# Point mutations in a minibinder against molybdenum cofactor guanylyltransferase

The target was molybdenum cofactor guanylyltransferase from Hyphomicrobiales, an enzyme that attaches a guanine nucleotide to the molybdenum cofactor.

Target sequence: MRQGNHAGDFKGVARLPRMPLICRMTKFAGLILAGGRSSRMGGTPKALVELAGATLLQRAVDALAPQVGDLAVSLPPGLDVPDLALAVVRDEASTFEGPLAGVAAGLARASALSPRPTHLLTVPVDLPFLPGELAERLAAGIDGPDTIVFAAGPGGRAPLCALWPLSAAPRLSAFLAGAERRVGAFLAGERTGSVVFAPVGIGGRTVDPFFNINTPADLAEAAGLIGAGRPWSSRRAESGPAQ

The starting binder was a helical protein of 74 residues: SEVEFFERYFKRMLRIFKRRAKREGTEKAKRGYRELKKLYREFKRKKKKGEIDEDEMFMFYLRILRLYEEYIAQ

The two are predicted to dock like this:
Amino acid sequence: MRQGNHAGDFKGVARLPRMPLICRMTKFAGLILAGGRSSRMGGTPKALVELAGATLLQRAVDALAPQVGDLAVSLPPGLDVPDLALAVVRDEASTFEGPLAGVAAGLARASALSPRPTHLLTVPVDLPFLPGELAERLAAGIDGPDTIVFAAGPGGRAPLCALWPLSAAPRLSAFLAGAERRVGAFLAGERTGSVVFAPVGIGGRTVDPFFNINTPADLAEAAGLIGAGRPWSSRRAESGPAQ
Amino acid sequence: SEVEFFERYFKRMLRIFKRRAKREGTEKAKRGYRELKKLYREFKRKKKKGEIDEDEMFMFYLRILRLYEEYIAQ
Repeated sequence: MRQGNHAGDFKGVARLPRMPLICRMTKFAGLILAGGRSSRMGGTPKALVELAGATLLQRAVDALAPQVGDLAVSLPPGLDVPDLALAVVRDEASTFEGPLAGVAAGLARASALSPRPTHLLTVPVDLPFLPGELAERLAAGIDGPDTIVFAAGPGGRAPLCALWPLSAAPRLSAFLAGAERRVGAFLAGERTGSVVFAPVGIGGRTVDPFFNINTPADLAEAAGLIGAGRPWSSRRAESGPAQ
Repeated sequence: SEVEFFERYFKRMLRIFKRRAKREGTEKAKRGYRELKKLYREFKRKKKKGEIDEDEMFMFYLRILRLYEEYIAQ
């Protein structure tokens, strides 16, 4: 029997999904989008920007890894991340710019996995507050074998936080063969669903779970929120291992 | 099959814990990896005997998640 326990609900990540949803989530491949447009903040790749003692990439891994069966990262050309424990996806055969090129490459990689996943779950690397129930909630929005399900929050749509069926791969490739690159333009021709997420509490404040970091001011705001709440996963103060 | 998907997930979690133990070098991180390896050996033994059904996968998932929260997400 389940009772509403506010203290338990507050820690609710460990109370994730029903049994059938867990079986579905292990059939998802995950992809962290760290390449393409807006992949840098100043001269630094966003994946390597630190927030509260951990890179944005590490924070995305920590948030997404328990929610998916496989996990990879799309990195910009030429960027190597030492000691990365993830498969790296690069679109070496294409000069396409933008996040959809990363999604297309991720779908191609996912299609080659054995056993083959049913969906690719994408997240941009610059969203430091990803919900622990992202995969579960998006999975609940699937209404057919071709449906792309994306997230929305208080700040509006987050179309790159999305579950993509593998059947989207040839349609996305065809779209990218043309001139259009906008994510919204692709989605307009697709069967889609959206799942609306409530604000999350961090340090006594309510925060858009899809708040993204584009500027040093955004980074400072995120750091302030974390400092007012609880610490993130890694406790090292500097970026990576001591020399 | 569902067991194959779940085992792939389990192996990826092992790589995450292994990387954390190598990068940090702390006794906490090393203990997390040892505990997950012990859990994986238990899983493999039961899988070989055909004892992994959906309820067993859910039990293993919850145990992995608790280790993740204790040793990785902190």

The site on the target took in helical residues from M19 to K27 and from Q58 to P66, a strand at D70 and L71, and loops around G69, D83 and P115. The binder met it with helices 1 and 3. The structures and binding effects described here came from a prediction model, so they are plausible estimates and none was measured.

## R to K at position 12

In the starting design, R12 on helix 1 hydrogen-bonded to the backbone of target A65 and V68 and lay against A65, D70 and L71. With lysine there, the design was predicted to bind far better and became the current lead.

K12 kept the same contacts, but the binder shifted, and its R19 gained a contact with target L84. The smaller charged group may have let the helix settle more comfortably, although the contacts alone did not explain so large a gain.

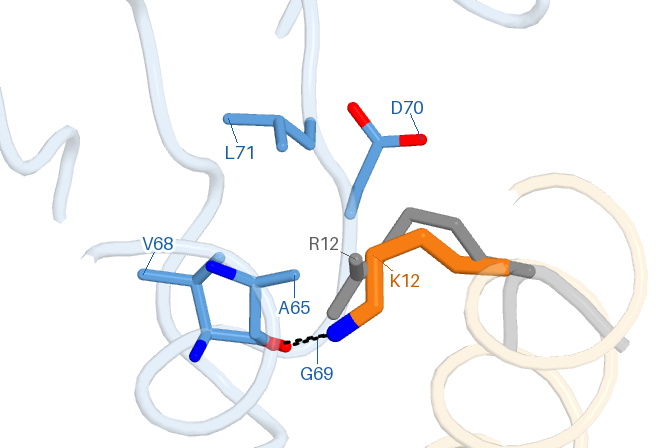
R to K at position 12 beside target A65, V68, G69, D70 and L71, with the old side chain gray, the new one orange and target residues blue. Throughout, dashed lines are the polar contacts of just the one model drawn; some don't hold up in repeat predictions, and the text doesn't count them.

## E to N at position 4

Binder E4, near the start of helix 1, rested against target P115. The asparagine design was predicted to bind far worse than the current lead, and it could not be placed reliably on the target. Asparagine is shorter and less suited to a helix, so it may have lost that contact or loosened this end of the binder.

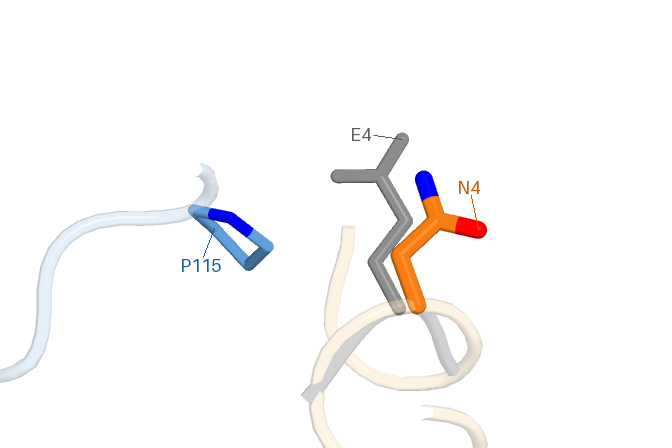
E to N at position 4 near target P115, with the variant superimposed on the earlier design's pose.

## F to L at position 58

On helix 3, binder F58 touched target M19 and I22. Leucine gave a design predicted to bind better, and the mutation was carried forward with K12.

L58 touched only M19, while binder R15 gained a hydrogen bond to the backbone of target A85. A smaller hydrophobic side chain perhaps eased the fit elsewhere, since the local contact itself had shrunk.

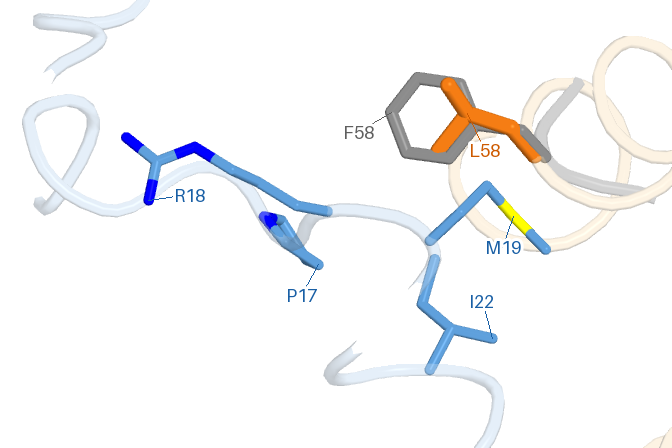
F to L at position 58, with target P17, R18, M19 and I22.

## E to Y at position 69

Binder E69, on helix 3, had no persistent contact with the target. With tyrosine in its place, the design was predicted to bind far worse and had no dependable bound arrangement. No lost contact accounted for this; the bulky ring or the missing charge may have disturbed the end of the helix.

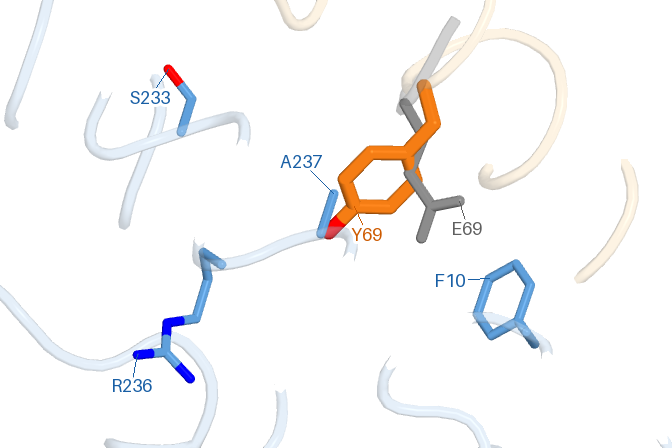
E to Y at position 69, superimposed on the earlier design's pose, with target F10, S233, R236 and A237.

## E to D at position 2

Binder E2 formed a salt bridge with target K27 and touched C23. Shortening it to aspartate left predicted binding about the same, and the current lead stood. D2 kept both interactions, which suggested that either acid could reach from the tip of helix 1.

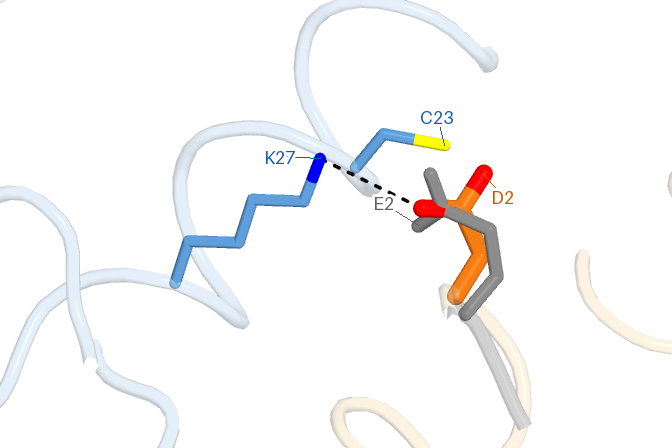
E to D at position 2, beside target C23 and K27.

## F to E at position 5

The ring of binder F5, on helix 1, sat among target T26, K27, P115 and R116. The glutamate design was predicted to bind far worse, and its position on the target was uncertain. An acid might seem a good partner for lysine and arginine, but this spot probably needed a nonpolar surface against the proline and the aliphatic parts of its neighbors.

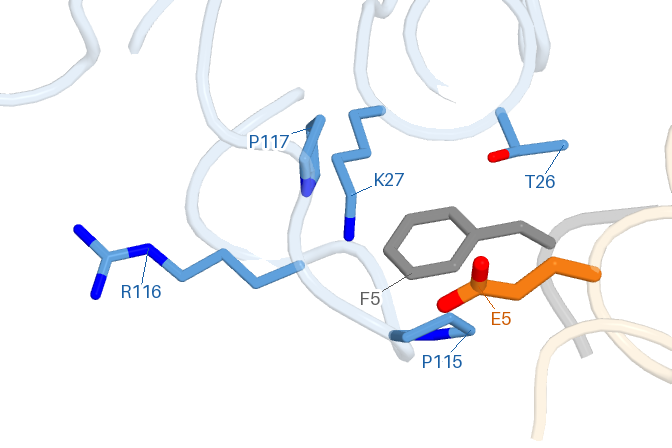
F to E at position 5, among target T26, K27, P115, R116 and P117.

## A to S at position 73

Binder A73 lay at the end of helix 3 without a lasting target contact. Serine made little difference to predicted binding and was not kept. It found no steady partner either, so the added hydroxyl presumably had little to do.

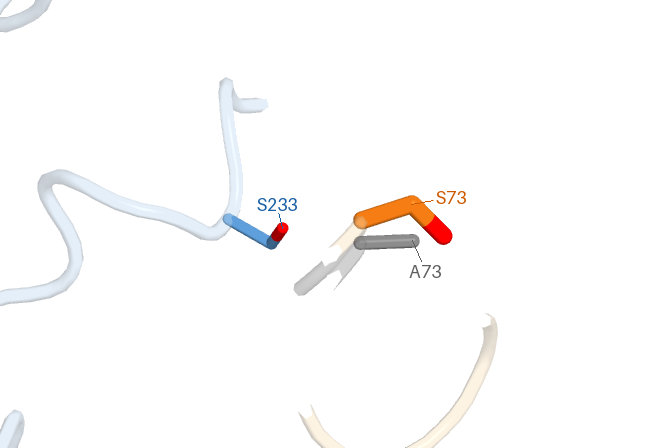
A to S at position 73, with target S233.

## M to Q at position 13

Binder M13, on helix 1, leaned on target A65. Changing it to glutamine produced a design predicted to bind worse. Q13 only grazed target A65 and P66. The two side chains are similar in length, so the likely cost was putting a polar amide against a nonpolar patch.

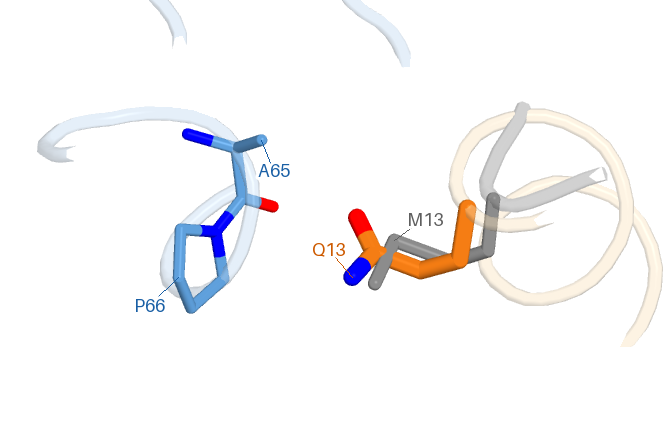
M to Q at position 13, next to target A65 and P66.

## K to E at position 22

Late in helix 1, binder K22 lay against target D83 and formed a salt bridge with it. The design with glutamate was predicted to bind about as well as the current lead, which stayed in place.

E22 made no stable contact. Binder R15 also lost its hydrogen bond to target A85, and binder I16 its contact with target V61. The salt bridge apparently contributed little, as is common for ion pairs at the edge of an interface.

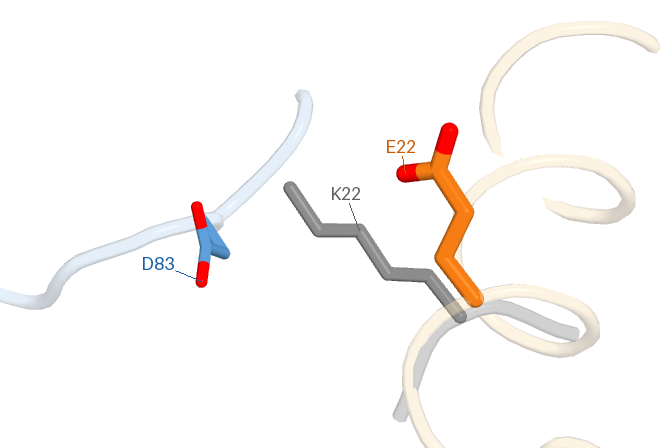
K to E at position 22, with target D83.

## R to N at position 8

Binder R8, on helix 1, touched target L113 and P115 and hydrogen-bonded to the P115 backbone. Predicted binding was essentially unchanged with asparagine, and arginine was retained.

N8 merely brushed target G69, S114 and P115, and binder Y9 lost its backbone hydrogen bond with target G69. New contacts from binder F5 to target P117 and from binder K12 to target A65 may have made up the difference.

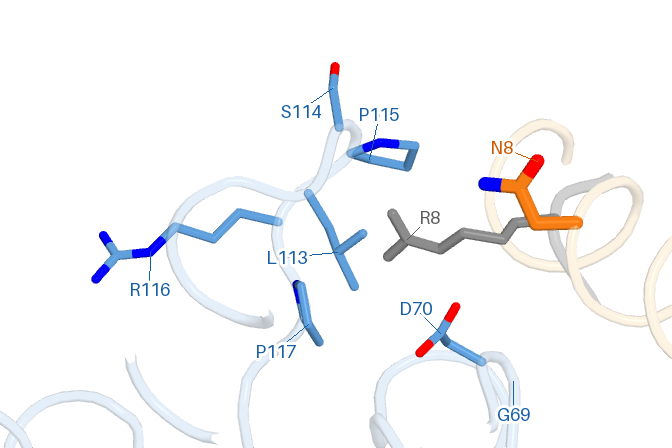
R to N at position 8, with target G69, D70 and the loop from L113 to P117.

## R to K at position 20

Binder R20 reached from helix 1 to form a salt bridge with target D62. The lysine design was predicted to bind worse.

K20 held no steady contact, and the binder shifted. Its K12 gained a contact with target A65, but its R15 and Y61 lost theirs with target A85 and P17, respectively. Positive charge alone seemed insufficient, probably because the bridge needed the reach and forked hydrogen-bonding group of arginine.

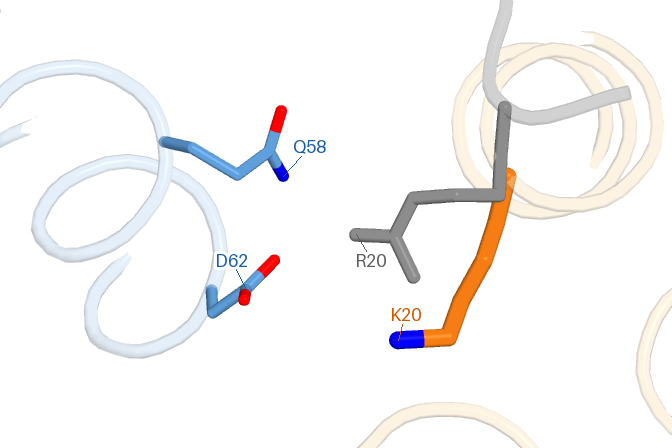
R to K at position 20, near target Q58 and D62.

## R to H at position 20

The same binder arginine, paired with target D62 in the current lead, was next changed to histidine. This design was also predicted to bind worse.

H20 had no lasting partner, and binder R15 and I16 lost their respective contacts with target A85 and V61. Histidine is short and mostly neutral, which fitted the idea that reaching D62 took arginine's length and geometry.

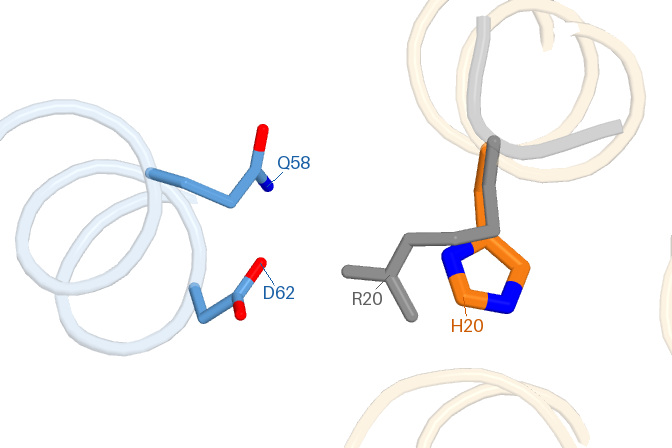
R to H at position 20, near target Q58 and D62.

## L to K at position 62

Binder L62, on helix 3, rested on target P17. Lysine was predicted to bind about equally well and was not adopted. K62 touched target L16 instead, so its aliphatic stem may have replaced one modest contact with another.

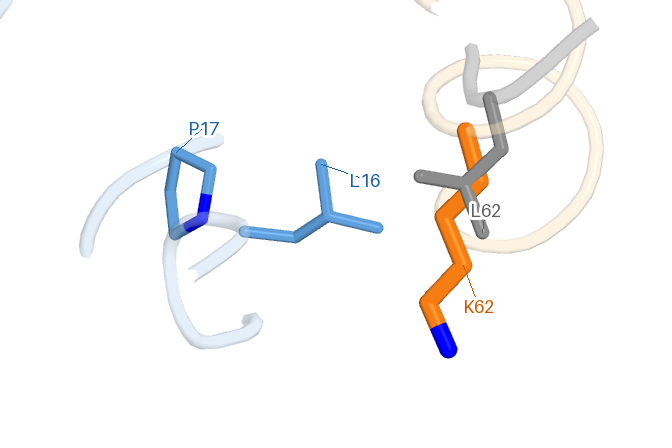
L to K at position 62, beside target L16 and P17.

## M to T at position 13

Binder M13, in contact with target A65, was this time replaced by threonine. The design was predicted to bind far worse, and no trustworthy pose emerged.

Threonine is short, polar and branched near the backbone, so it may have both left a gap and weakened helix 1. Together with the glutamine result, this pointed to a need for a long, nonpolar side chain.

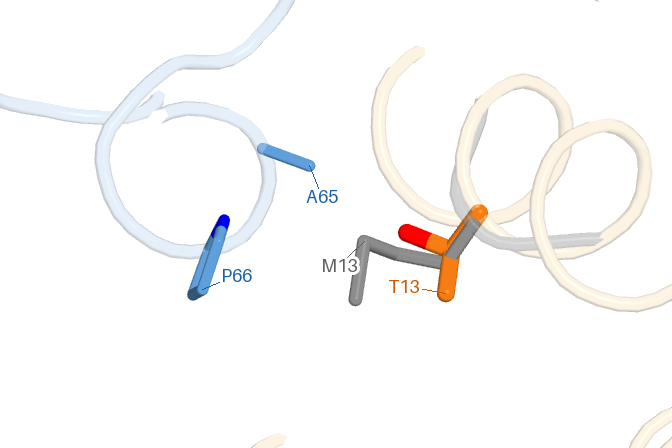
M to T at position 13, superimposed on the earlier design's pose, with target A65 and P66.

## Y to V at position 9

Binder Y9, on helix 1, touched target T26, P66, V68 and G69. It also hydrogen-bonded to the P66 backbone and shared a backbone-to-backbone hydrogen bond with G69. With valine, the design was predicted to bind far worse.

V9 reached only T26, and binder Y61 lost its contact with target P17. Binder R8 picked up target G69, D70 and the S114 backbone, evidently without compensating. Valine most likely lacked both the size to span this site and the hydroxyl to anchor it there.

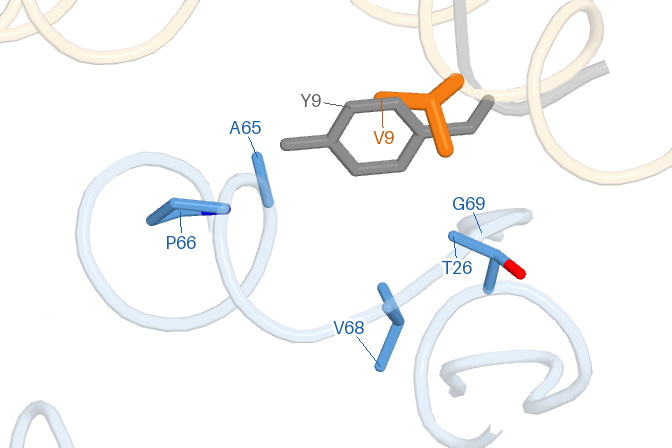
Y to V at position 9, among target T26, A65, P66, V68 and G69.

## Y to W at position 68

On helix 3, binder Y68 lay over target D62 and P66 and hydrogen-bonded to the D62 backbone. The tryptophan design was predicted to bind better and became the current lead, keeping K12 and L58.

W68 covered the same residues without the hydrogen bond. Hydrogen bonds from binder R15 to target A85 and from binder R19 to target Q58 also disappeared. The broader ring may have fitted the surface well enough to outweigh these losses, although no new partner explained the gain.

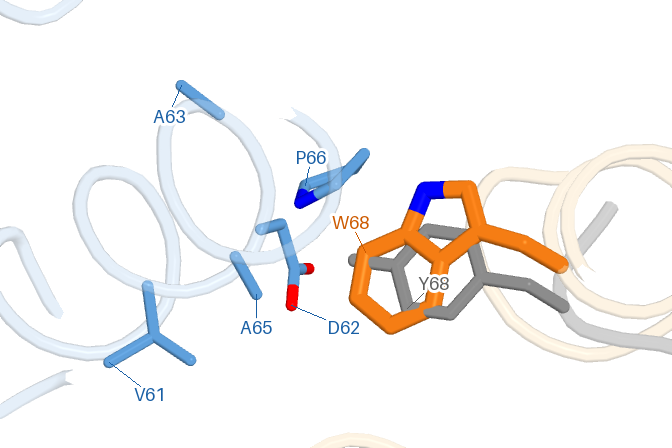
Y to W at position 68, with target V61, D62, A63, A65 and P66.

## K to H at position 28

Binder K28 sat on helix 2 with no regular target contact. Histidine left predicted binding much as it was, and the mutation was not kept. H28 did not engage the target either. Binder Y61 gained a contact with target M25, and binder W68 one with target A65, to no apparent benefit.

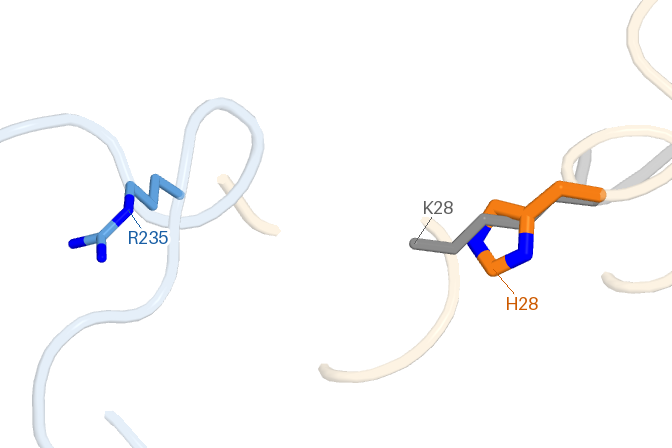
K to H at position 28, with target R235.

## The resulting design

The best design overall combined R to K at position 12, F to L at position 58 and Y to W at position 68. It was predicted to bind far better than the start, and its interface was modelled with confidence.

Final sequence: SEVEFFERYFKKMLRIFKRRAKREGTEKAKRGYRELKKLYREFKRKKKKGEIDEDEMLMFYLRILRLWEEYIAQ

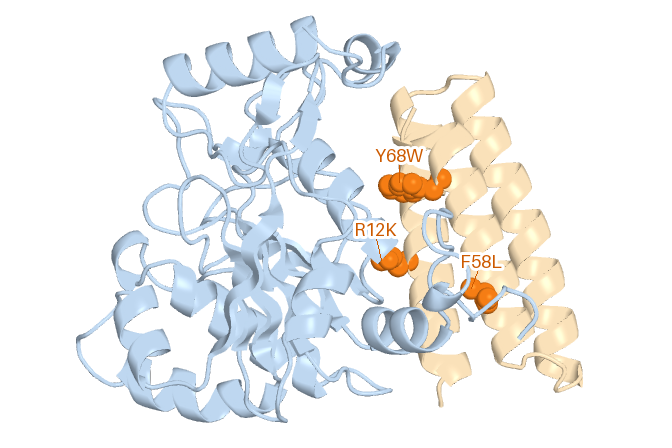
The whole final complex, with the target pale blue, the binder pale orange and the side chains that differ from the start as orange spheres.

## What this target wanted from a binder

The predictions favored an interface carried mainly by helix 1. Binder F5 set an aromatic ring between target K27 and P115, Y9 combined a ring with hydrogen bonding around target P66 and G69, and M13 offered a long, nonpolar side chain to target A65. Among the binder's charged positions, lysine was preferred at 12, facing the target backbone, and arginine at 20, facing target D62, so the two bases were not interchangeable. On helix 3, the predictions favored tryptophan at 68 and leucine over phenylalanine at 58, although L58 had no steady target contact in the final complex.

Binder positions 2, 8, 22, 28, 62 and 73 each tolerated the one substitution tried. The predictions argued against an acid at 5, a small side chain at 9, polar residues at 13, and lysine or histidine at 20. They also strongly disfavored asparagine at 4 and tyrosine at 69, where the original glutamates were worth keeping despite making little or no contact with the target.